A phenylalanine beside a glycine on one helix marks this site on the target, a GCN5-related N-acetyltransferase from Cyclobacteriaceae. A neighbouring helix and the loop leading into it supply most of the remaining surface.

Target sequence: MVIKEISIGEALPIRQKAMWPDESMDFVKVEGDEKAVHLGLLLDRKLISVVSIFGTGEVVQFRKFGTLPDYQKRGFGSKLLVYLIGFLKERSVKKIWCNARTERVDFYEGFGFTATTKTFFKTGKEYVIMEMEL

Starting minibinder, 63 residues: NRRAFLKRVLREGGRDGLYIYAIRLIKELPDKSDEELFEFLSKELPDMDKEFIRLMIRVMKPR

Here is the predicted structure of the unmutated complex.
């Protein structure tokens, strides 16, 4: 198992397969992808979990945190999230936040995130903004 | 409360629940050294990758 920085071209197929398998590759692109840092978890040289980091200051956002369906609930998302937190601490980031699906709130709280009062709907799905001091 | 939350995560999250449990222990045992935490977590979670246990302690331990 290896976790490393990956290209946006490597991240996009995993976003699509993990989060929006019925949508185009263009649907899973986000503004700022070219300037973002993308991390990936590889199992036996296969990329199975990804996350993207946006921003360069003391407060950054991560987005598009997804694991391939056949590999979900096996701890790979947790491993990638721990690595992400360490990666950002090493770069003096003080606070991270994300748009969490409401069914994932307990998962993020287990890592020390706190739900804010900000919620919204997007593409028929409910989200809450969650944050963590580093 | 946090105990009820932890039990639910362990039941519902599969192996992700094990990592969340480990992180909780790291944050709630501030008096243990890194090696004491490693020994404790290794015995508590014998099937978890030991190199990853060390990473969790390094990353998730409170400042």
């Amino acid at each position: 198992m290896v976790i490393k920085e990956i290209s946006i071209g490597e991240a996009l197929p995993i976003r699509q397969k993990a989060m929006w398998p019925d949508e185009s590759m263009d649907f899973v692109k986000v503004e700022g992808d070219e300037k973002a840092v993308h991390l990936g978890l590889l199992l036996d040289r296969k990329l199975i979990s990804v996350v993207s980091i946006f921003g360069t200051g003391e407060v950054v956002q991560f987005r598009k945190f997804g694991t391939l369906p056949d590999y979900q609930k096996r701890g790979f998302g947790s491993k990638l999230l721990v690595y992400l937190i360490g990666f950002l601490k090493e770069r003096s980031v003080k606070k991270i936040w994300c748009n969490a699906r409401t069914e994932r709130v307990d998962f993020y709280e287990g890592f020390g995130f706190t739900a804010t009062t900000k919620t919204f709907f997007k593409t028929g799905k409910e989200y809450v903004i969650m944050e963590m001091e580093l | 409360n946090r105990r009820a939350f932890l039990k639910r995560v362990l039941r519902e999250g599969g192996r992700d629940g094990l990592y969340i449990y480990a992180i909780r222990l790291i944050k709630e045992l501030p008096d243990k050294s890194d090696e004491e935490l490693f020994e404790f977590l290794s015995k508590e979670l014998p099937d978890m990758d030991k190199e990853f246990i060390r990473l969790m302690i390094r990353v998730m331990k409170p400042r």

All structures and outcomes here are computed rather than measured.

The binder meets that phenylalanine, target Phe111, and its surroundings mainly through helix 2 (positions 15, 16, 19, 20 and 23) and helix 4 (52, 55, 56, 59 and 60). Each design edits the template, meaning the best binder so far.

## Design 1

What does Asp16Leu do in helix 2?

It is predicted to be strongly deleterious. Leucine still touches target Phe107 but cannot make aspartate's hydrogen bonds to target Ser78, which probably explains the cost.

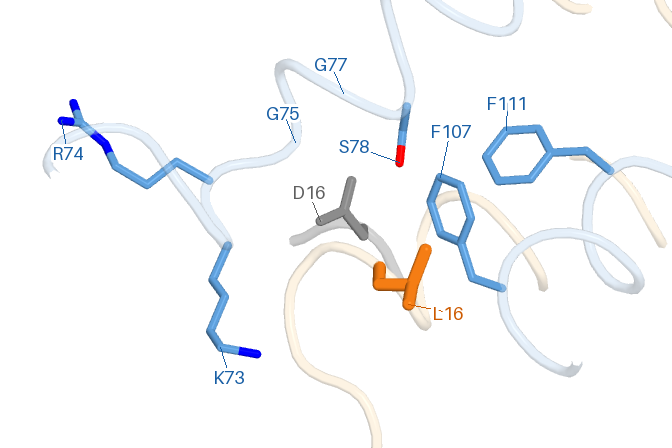
Asp16Leu, with the old side chain gray, the new one orange, and target residues, including Ser78 and Phe107, blue. Each close-up shows one of several predicted models, with close polar atoms joined by dashes; the description keeps to bonds found in a majority of the models.

## Design 2

How does Val59Leu fare in helix 4?

It underperforms the template in silico. Leucine keeps valine's contacts with target Val82, Gly86 and Lys89 but loses Ile85, suggesting that shape matters beyond hydrophobicity.

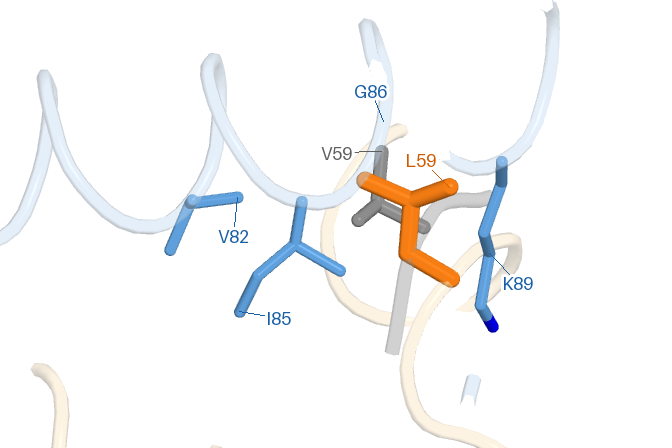
Val59Leu beside target Val82, Ile85, Gly86 and Lys89.

## Design 3

What follows from Phe5Tyr with Met60Asp?

The model finds binding much less likely. Binder position 5 makes no lasting target contact either way. Methionine rests against target Ile85 and Phe111, and aspartate loses both. Charge probably suits this nonpolar patch poorly, though the edits are not separated.

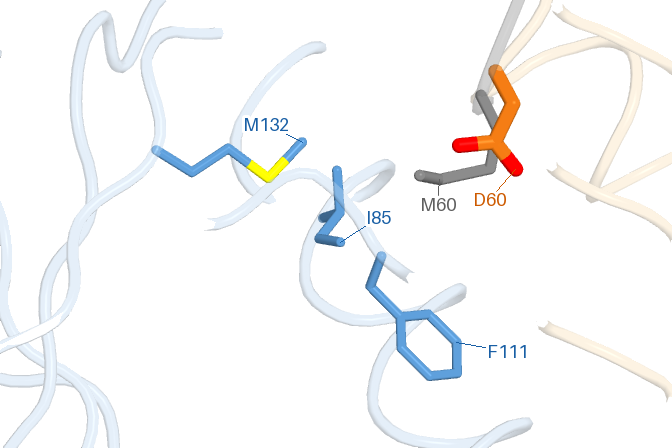
Met60Asp near target Ile85, Phe111 and Met132.

## Design 4

How do Arg8Asn and Phe52Tyr perform together?

The pair is predicted to be deleterious. Binder position 8 stays off the interface. Tyrosine retains the packing against target Lys79 and Val82 and adds hydrogen bonds to the Ser78 and Lys79 backbone, so the contacts leave the decline unexplained.

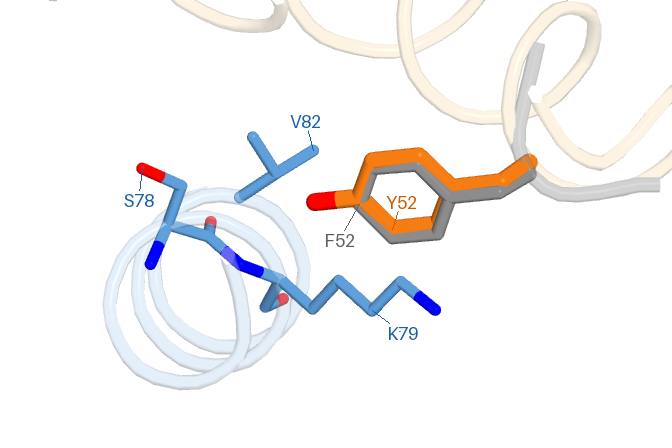
Phe52Tyr with target Ser78, Lys79 and Val82.

## Design 5

What about Glu28Ala with Met60Arg?

This design greatly underperforms in silico. Binder position 28 has no steady target partner. Arginine gives up methionine's packing against target Ile85 and Phe111 and only grazes Lys89, again pointing to lost hydrophobic contact.

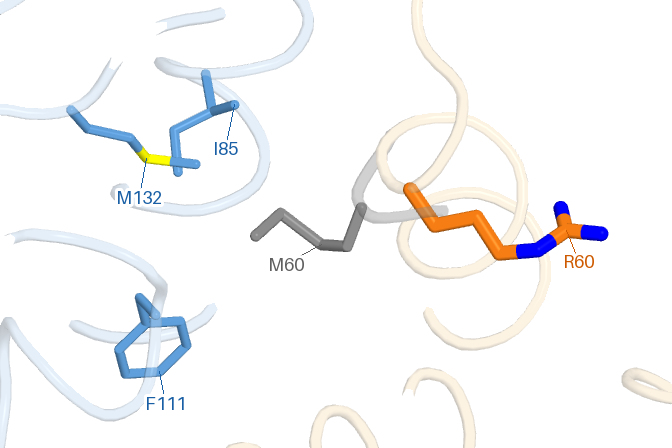
Met60Arg near target Ile85, Phe111 and Met132.

## Design 6

What happens with Val59Ala?

The edit is predicted to be neutral, and the template stands. Alanine loses target Val82 and Gly86 but keeps Ile85 and the backbone hydrogen bond to Lys89. Compared with leucine, this suggests Ile85 is the more valuable packing partner.

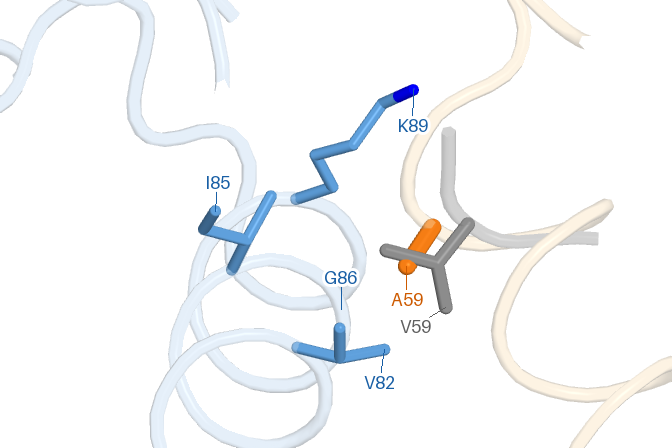
Val59Ala beside target Val82, Ile85, Gly86 and Lys89.

## Design 7

How does Asp16Phe compare with the template?

It is far less likely to bind, by the model. The ring touches target Phe107, as aspartate does, but forfeits the hydrogen bonds to Ser78. Nonpolar bulk apparently cannot replace them.

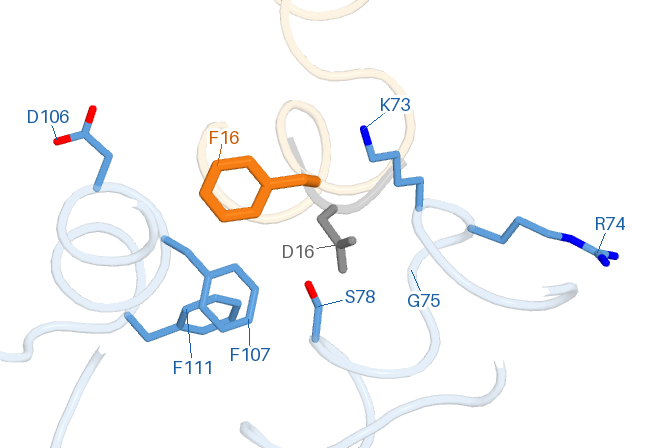
Asp16Phe among target Gly75, Ser78 and Phe107.

## Design 8

What is the effect of Arg15Tyr in helix 2?

It outperforms the template in silico and is carried forward. Tyrosine keeps the packing against target Arg74, though the backbone hydrogen bond with Lys73 disappears. Removing a positive charge beside two basic target residues may help, but the contacts show no gain.

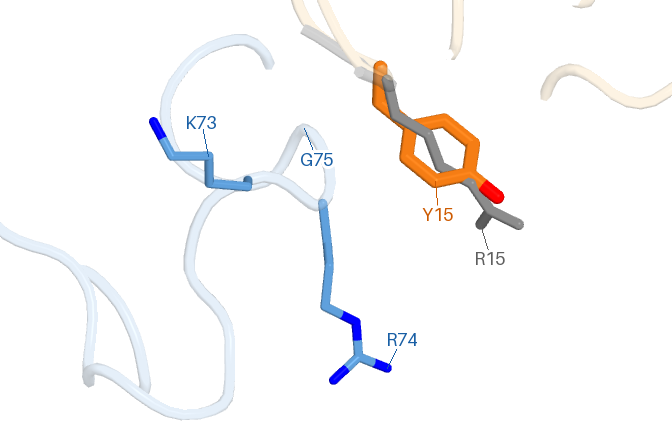
Arg15Tyr against target Lys73, Arg74 and Gly75.

## Design 9

What do Leu55Phe and Val59Glu do to helix 4?

Together they are predicted to be strongly deleterious. Phenylalanine preserves leucine's contacts with target Val82 and Tyr83. Glutamate keeps only target Gly86, losing Val82, Ile85 and the bond to Lys89, so its charge on a nonpolar surface is the likelier cause.

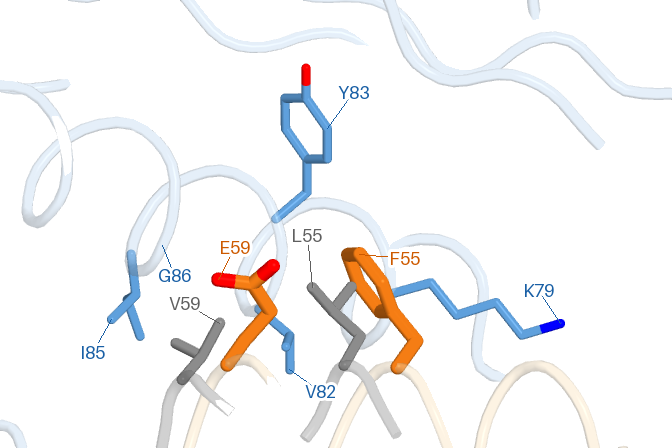
Leu55Phe and Val59Glu along target Val82, Tyr83, Ile85 and Gly86.

## Design 10

How does Tyr19Ile fare?

It is predicted to be beneficial and joins the template. Isoleucine still touches target Gly75 and Ser78 but exchanges Lys79 for Phe111, plausibly a better partner for a compact hydrophobic side chain.

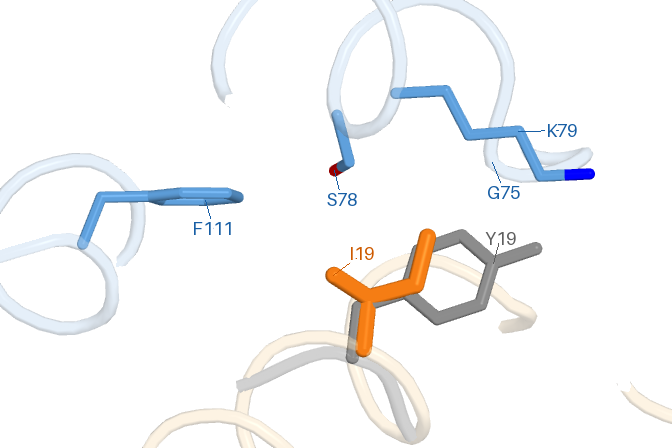
Tyr19Ile among target Gly75, Ser78, Lys79 and Phe111.

## Design 11

What if Tyr15Arg restores the original residue?

The design performs about as well in silico, and tyrosine stays. Both residues lie against target Arg74, while only tyrosine touches Gly75. Its earlier advantage may depend on the surrounding sequence.

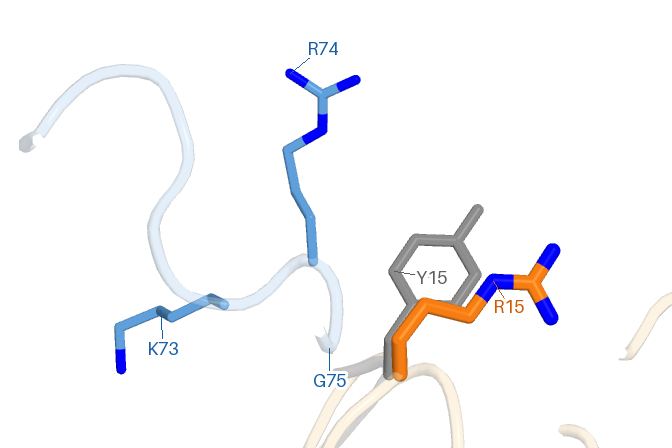
Tyr15Arg against target Lys73, Arg74 and Gly75.

## Design 12

What does Met60Phe do?

The prediction is neutral, so methionine remains. Phenylalanine keeps target Ile85 and Phe111 and adds Val82, which binder Met56 releases. The patch seems to accept either large hydrophobic residue.

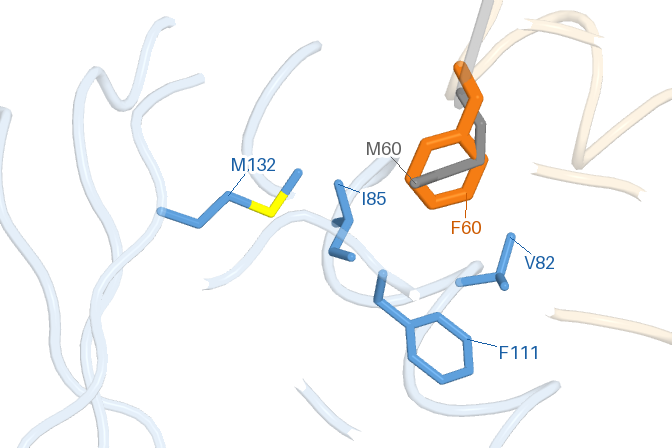
Met60Phe near target Val82, Ile85 and Phe111.

## Design 13

How does Ile20His perform?

It is about as likely to bind, by the model, and is not kept. Histidine retains isoleucine's packing against target Phe107, Gly110 and Phe111 and hydrogen-bonds to the Phe107 backbone. That bond may just repay the cost of burying a polar ring.

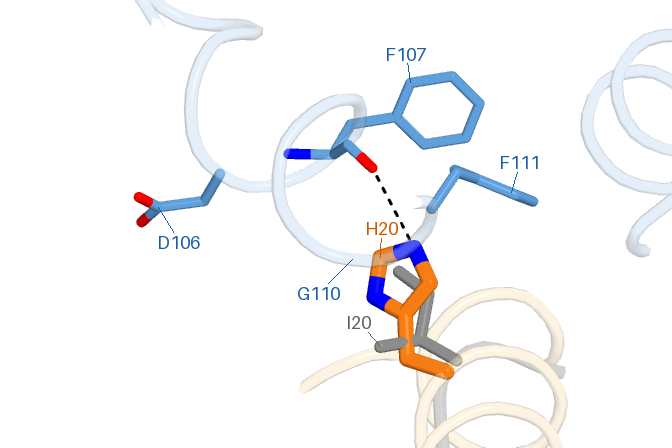
Ile20His against target Phe107, Gly110 and Phe111.

## Design 14

And Ile20Tyr?

This one underperforms in silico. Tyrosine keeps target Gly110 but loses both phenylalanines, and binder Met60 parts from target Ile85. The longer ring is probably too large for this space.

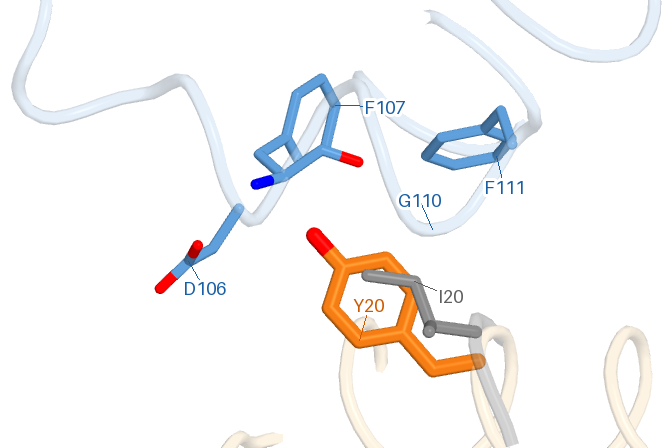
Ile20Tyr near target Phe107, Gly110 and Phe111.

## Design 15

What comes of pairing Ile19Gln with Ile20Glu?

Binding becomes much less likely in the model. Glutamine adds hydrogen bonds to target Gly75 and Ser78 but leaves Phe111, while glutamate loses Phe107 and Phe111, keeping only Gly110. Lost aromatic packing is a plausible cause, though neither edit is tested alone.

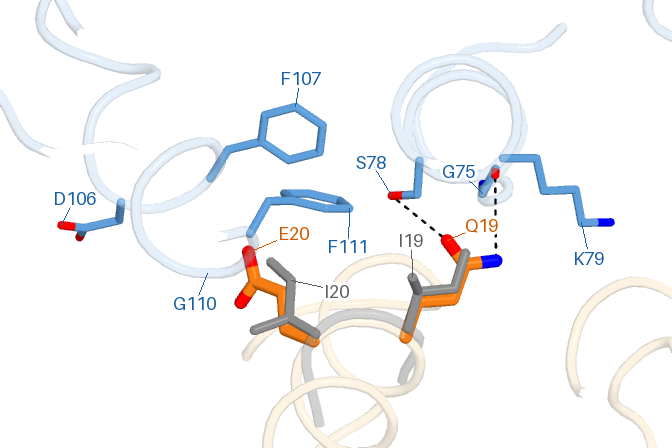
Ile19Gln and Ile20Glu with target Gly75, Ser78, Phe107 and Phe111.

## Design 16

How do Gly13Glu and Ile19Ala fare together?

The design outperforms the template in silico and replaces it. In helix 1, where glycine has no steady contact, glutamate forms a salt bridge with target Arg104 and touches Phe107. Alanine keeps target Phe111 but releases Gly75 and Ser78, perhaps leaving room for binder Asp16 beside the loop. Either edit, or both, could be responsible.

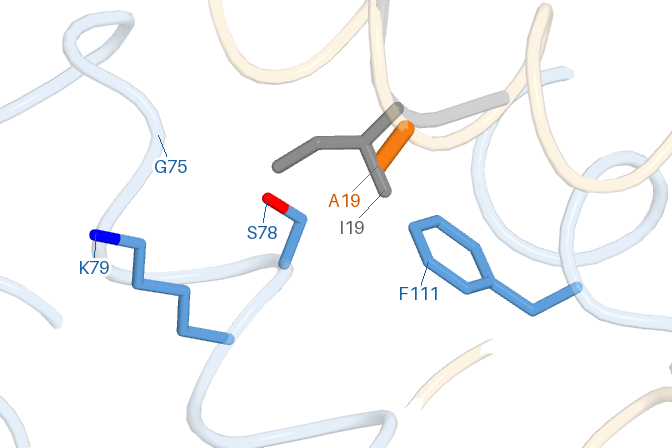
Ile19Ala among target Gly75, Ser78, Lys79 and Phe111.

## Design 17

What results from Glu13Val with Asp16Ser?

The combination is predicted to be deleterious. Valine loses target Arg104 and Phe107. The template's aspartate hydrogen-bonds to the target backbone at Lys73, Arg74, Gly75, Gly77 and Ser78, and to the Ser78 side chain, whereas serine merely touches Phe107. Both losses may contribute.

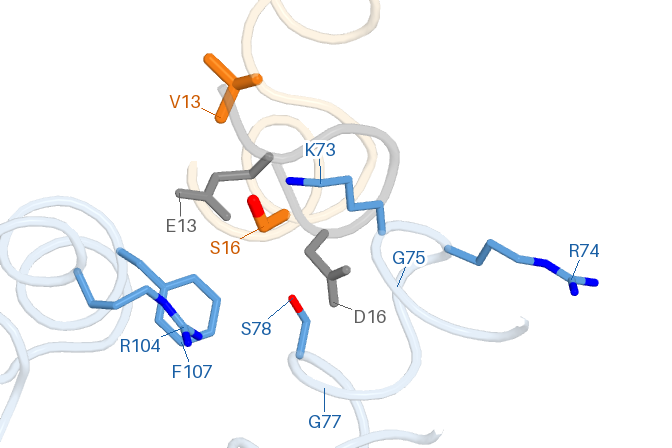
Glu13Val and Asp16Ser near target Gly75, Ser78, Arg104 and Phe107.

## Design 18

What does Asp16Tyr do?

It underperforms in silico. Tyrosine trades aspartate's network for a hydrogen bond to the target Asp106 backbone and packing against Phe107 and Phe111, and binder Glu13 loses its salt bridge. A carboxylate probably fits better because the start of a helix, as at target Ser78, exposes backbone NH groups.

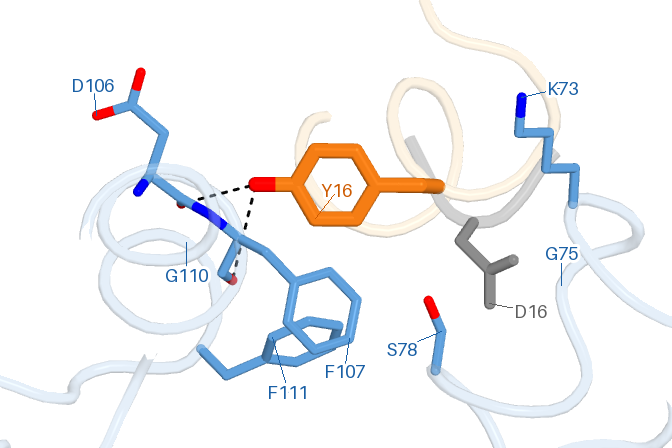
Asp16Tyr among target Ser78, Asp106, Phe107 and Phe111.

## What the target wants

Design 16 is the best overall. It differs from the starting binder by Gly13Glu, Arg15Tyr and Tyr19Ala, greatly outperforms it in silico, and has a confidently predicted interface.

Final sequence: NRRAFLKRVLREEGYDGLAIYAIRLIKELPDKSDEELFEFLSKELPDMDKEFIRLMIRVMKPR

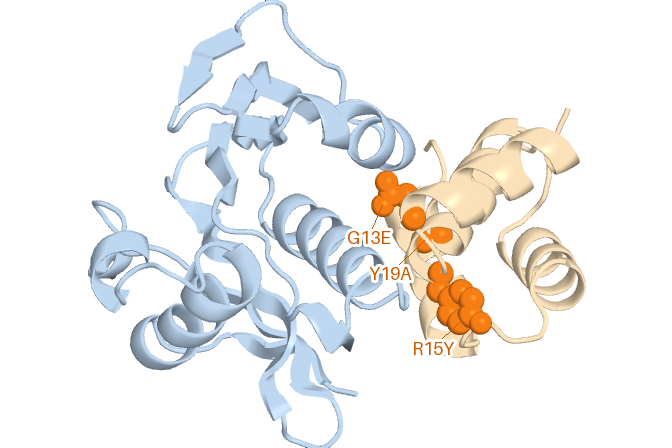
The whole final complex, with the target pale blue, the binder pale orange, and side chains that differ from the start as orange spheres.

The predictions favor aspartate at binder position 16, facing the backbone where the target's loop turns into a helix. Every design that replaces it falls behind. They also favor glutamate at 13, near target Arg104, paired with alanine at 19. Tyrosine at 15 is a less certain preference, since arginine matches it in one template.

The rest of the modelled interface is mostly hydrophobic. Binder position 20 suits isoleucine or histidine, both reaching target Phe107 and Phe111. Position 59 suits valine or alanine, touching target Ile85, and position 60 suits methionine or phenylalanine, spanning target Ile85 and Phe111. Binder Ile23, Phe52, Leu55 and Met56 complete the packing, though none is tested alone.

The predictions argue against tyrosine at 20, leucine at 59 and, on evidence from paired edits, charged residues at 20, 59 or 60. They give no support to trading nonpolar packing for extra hydrogen bonds.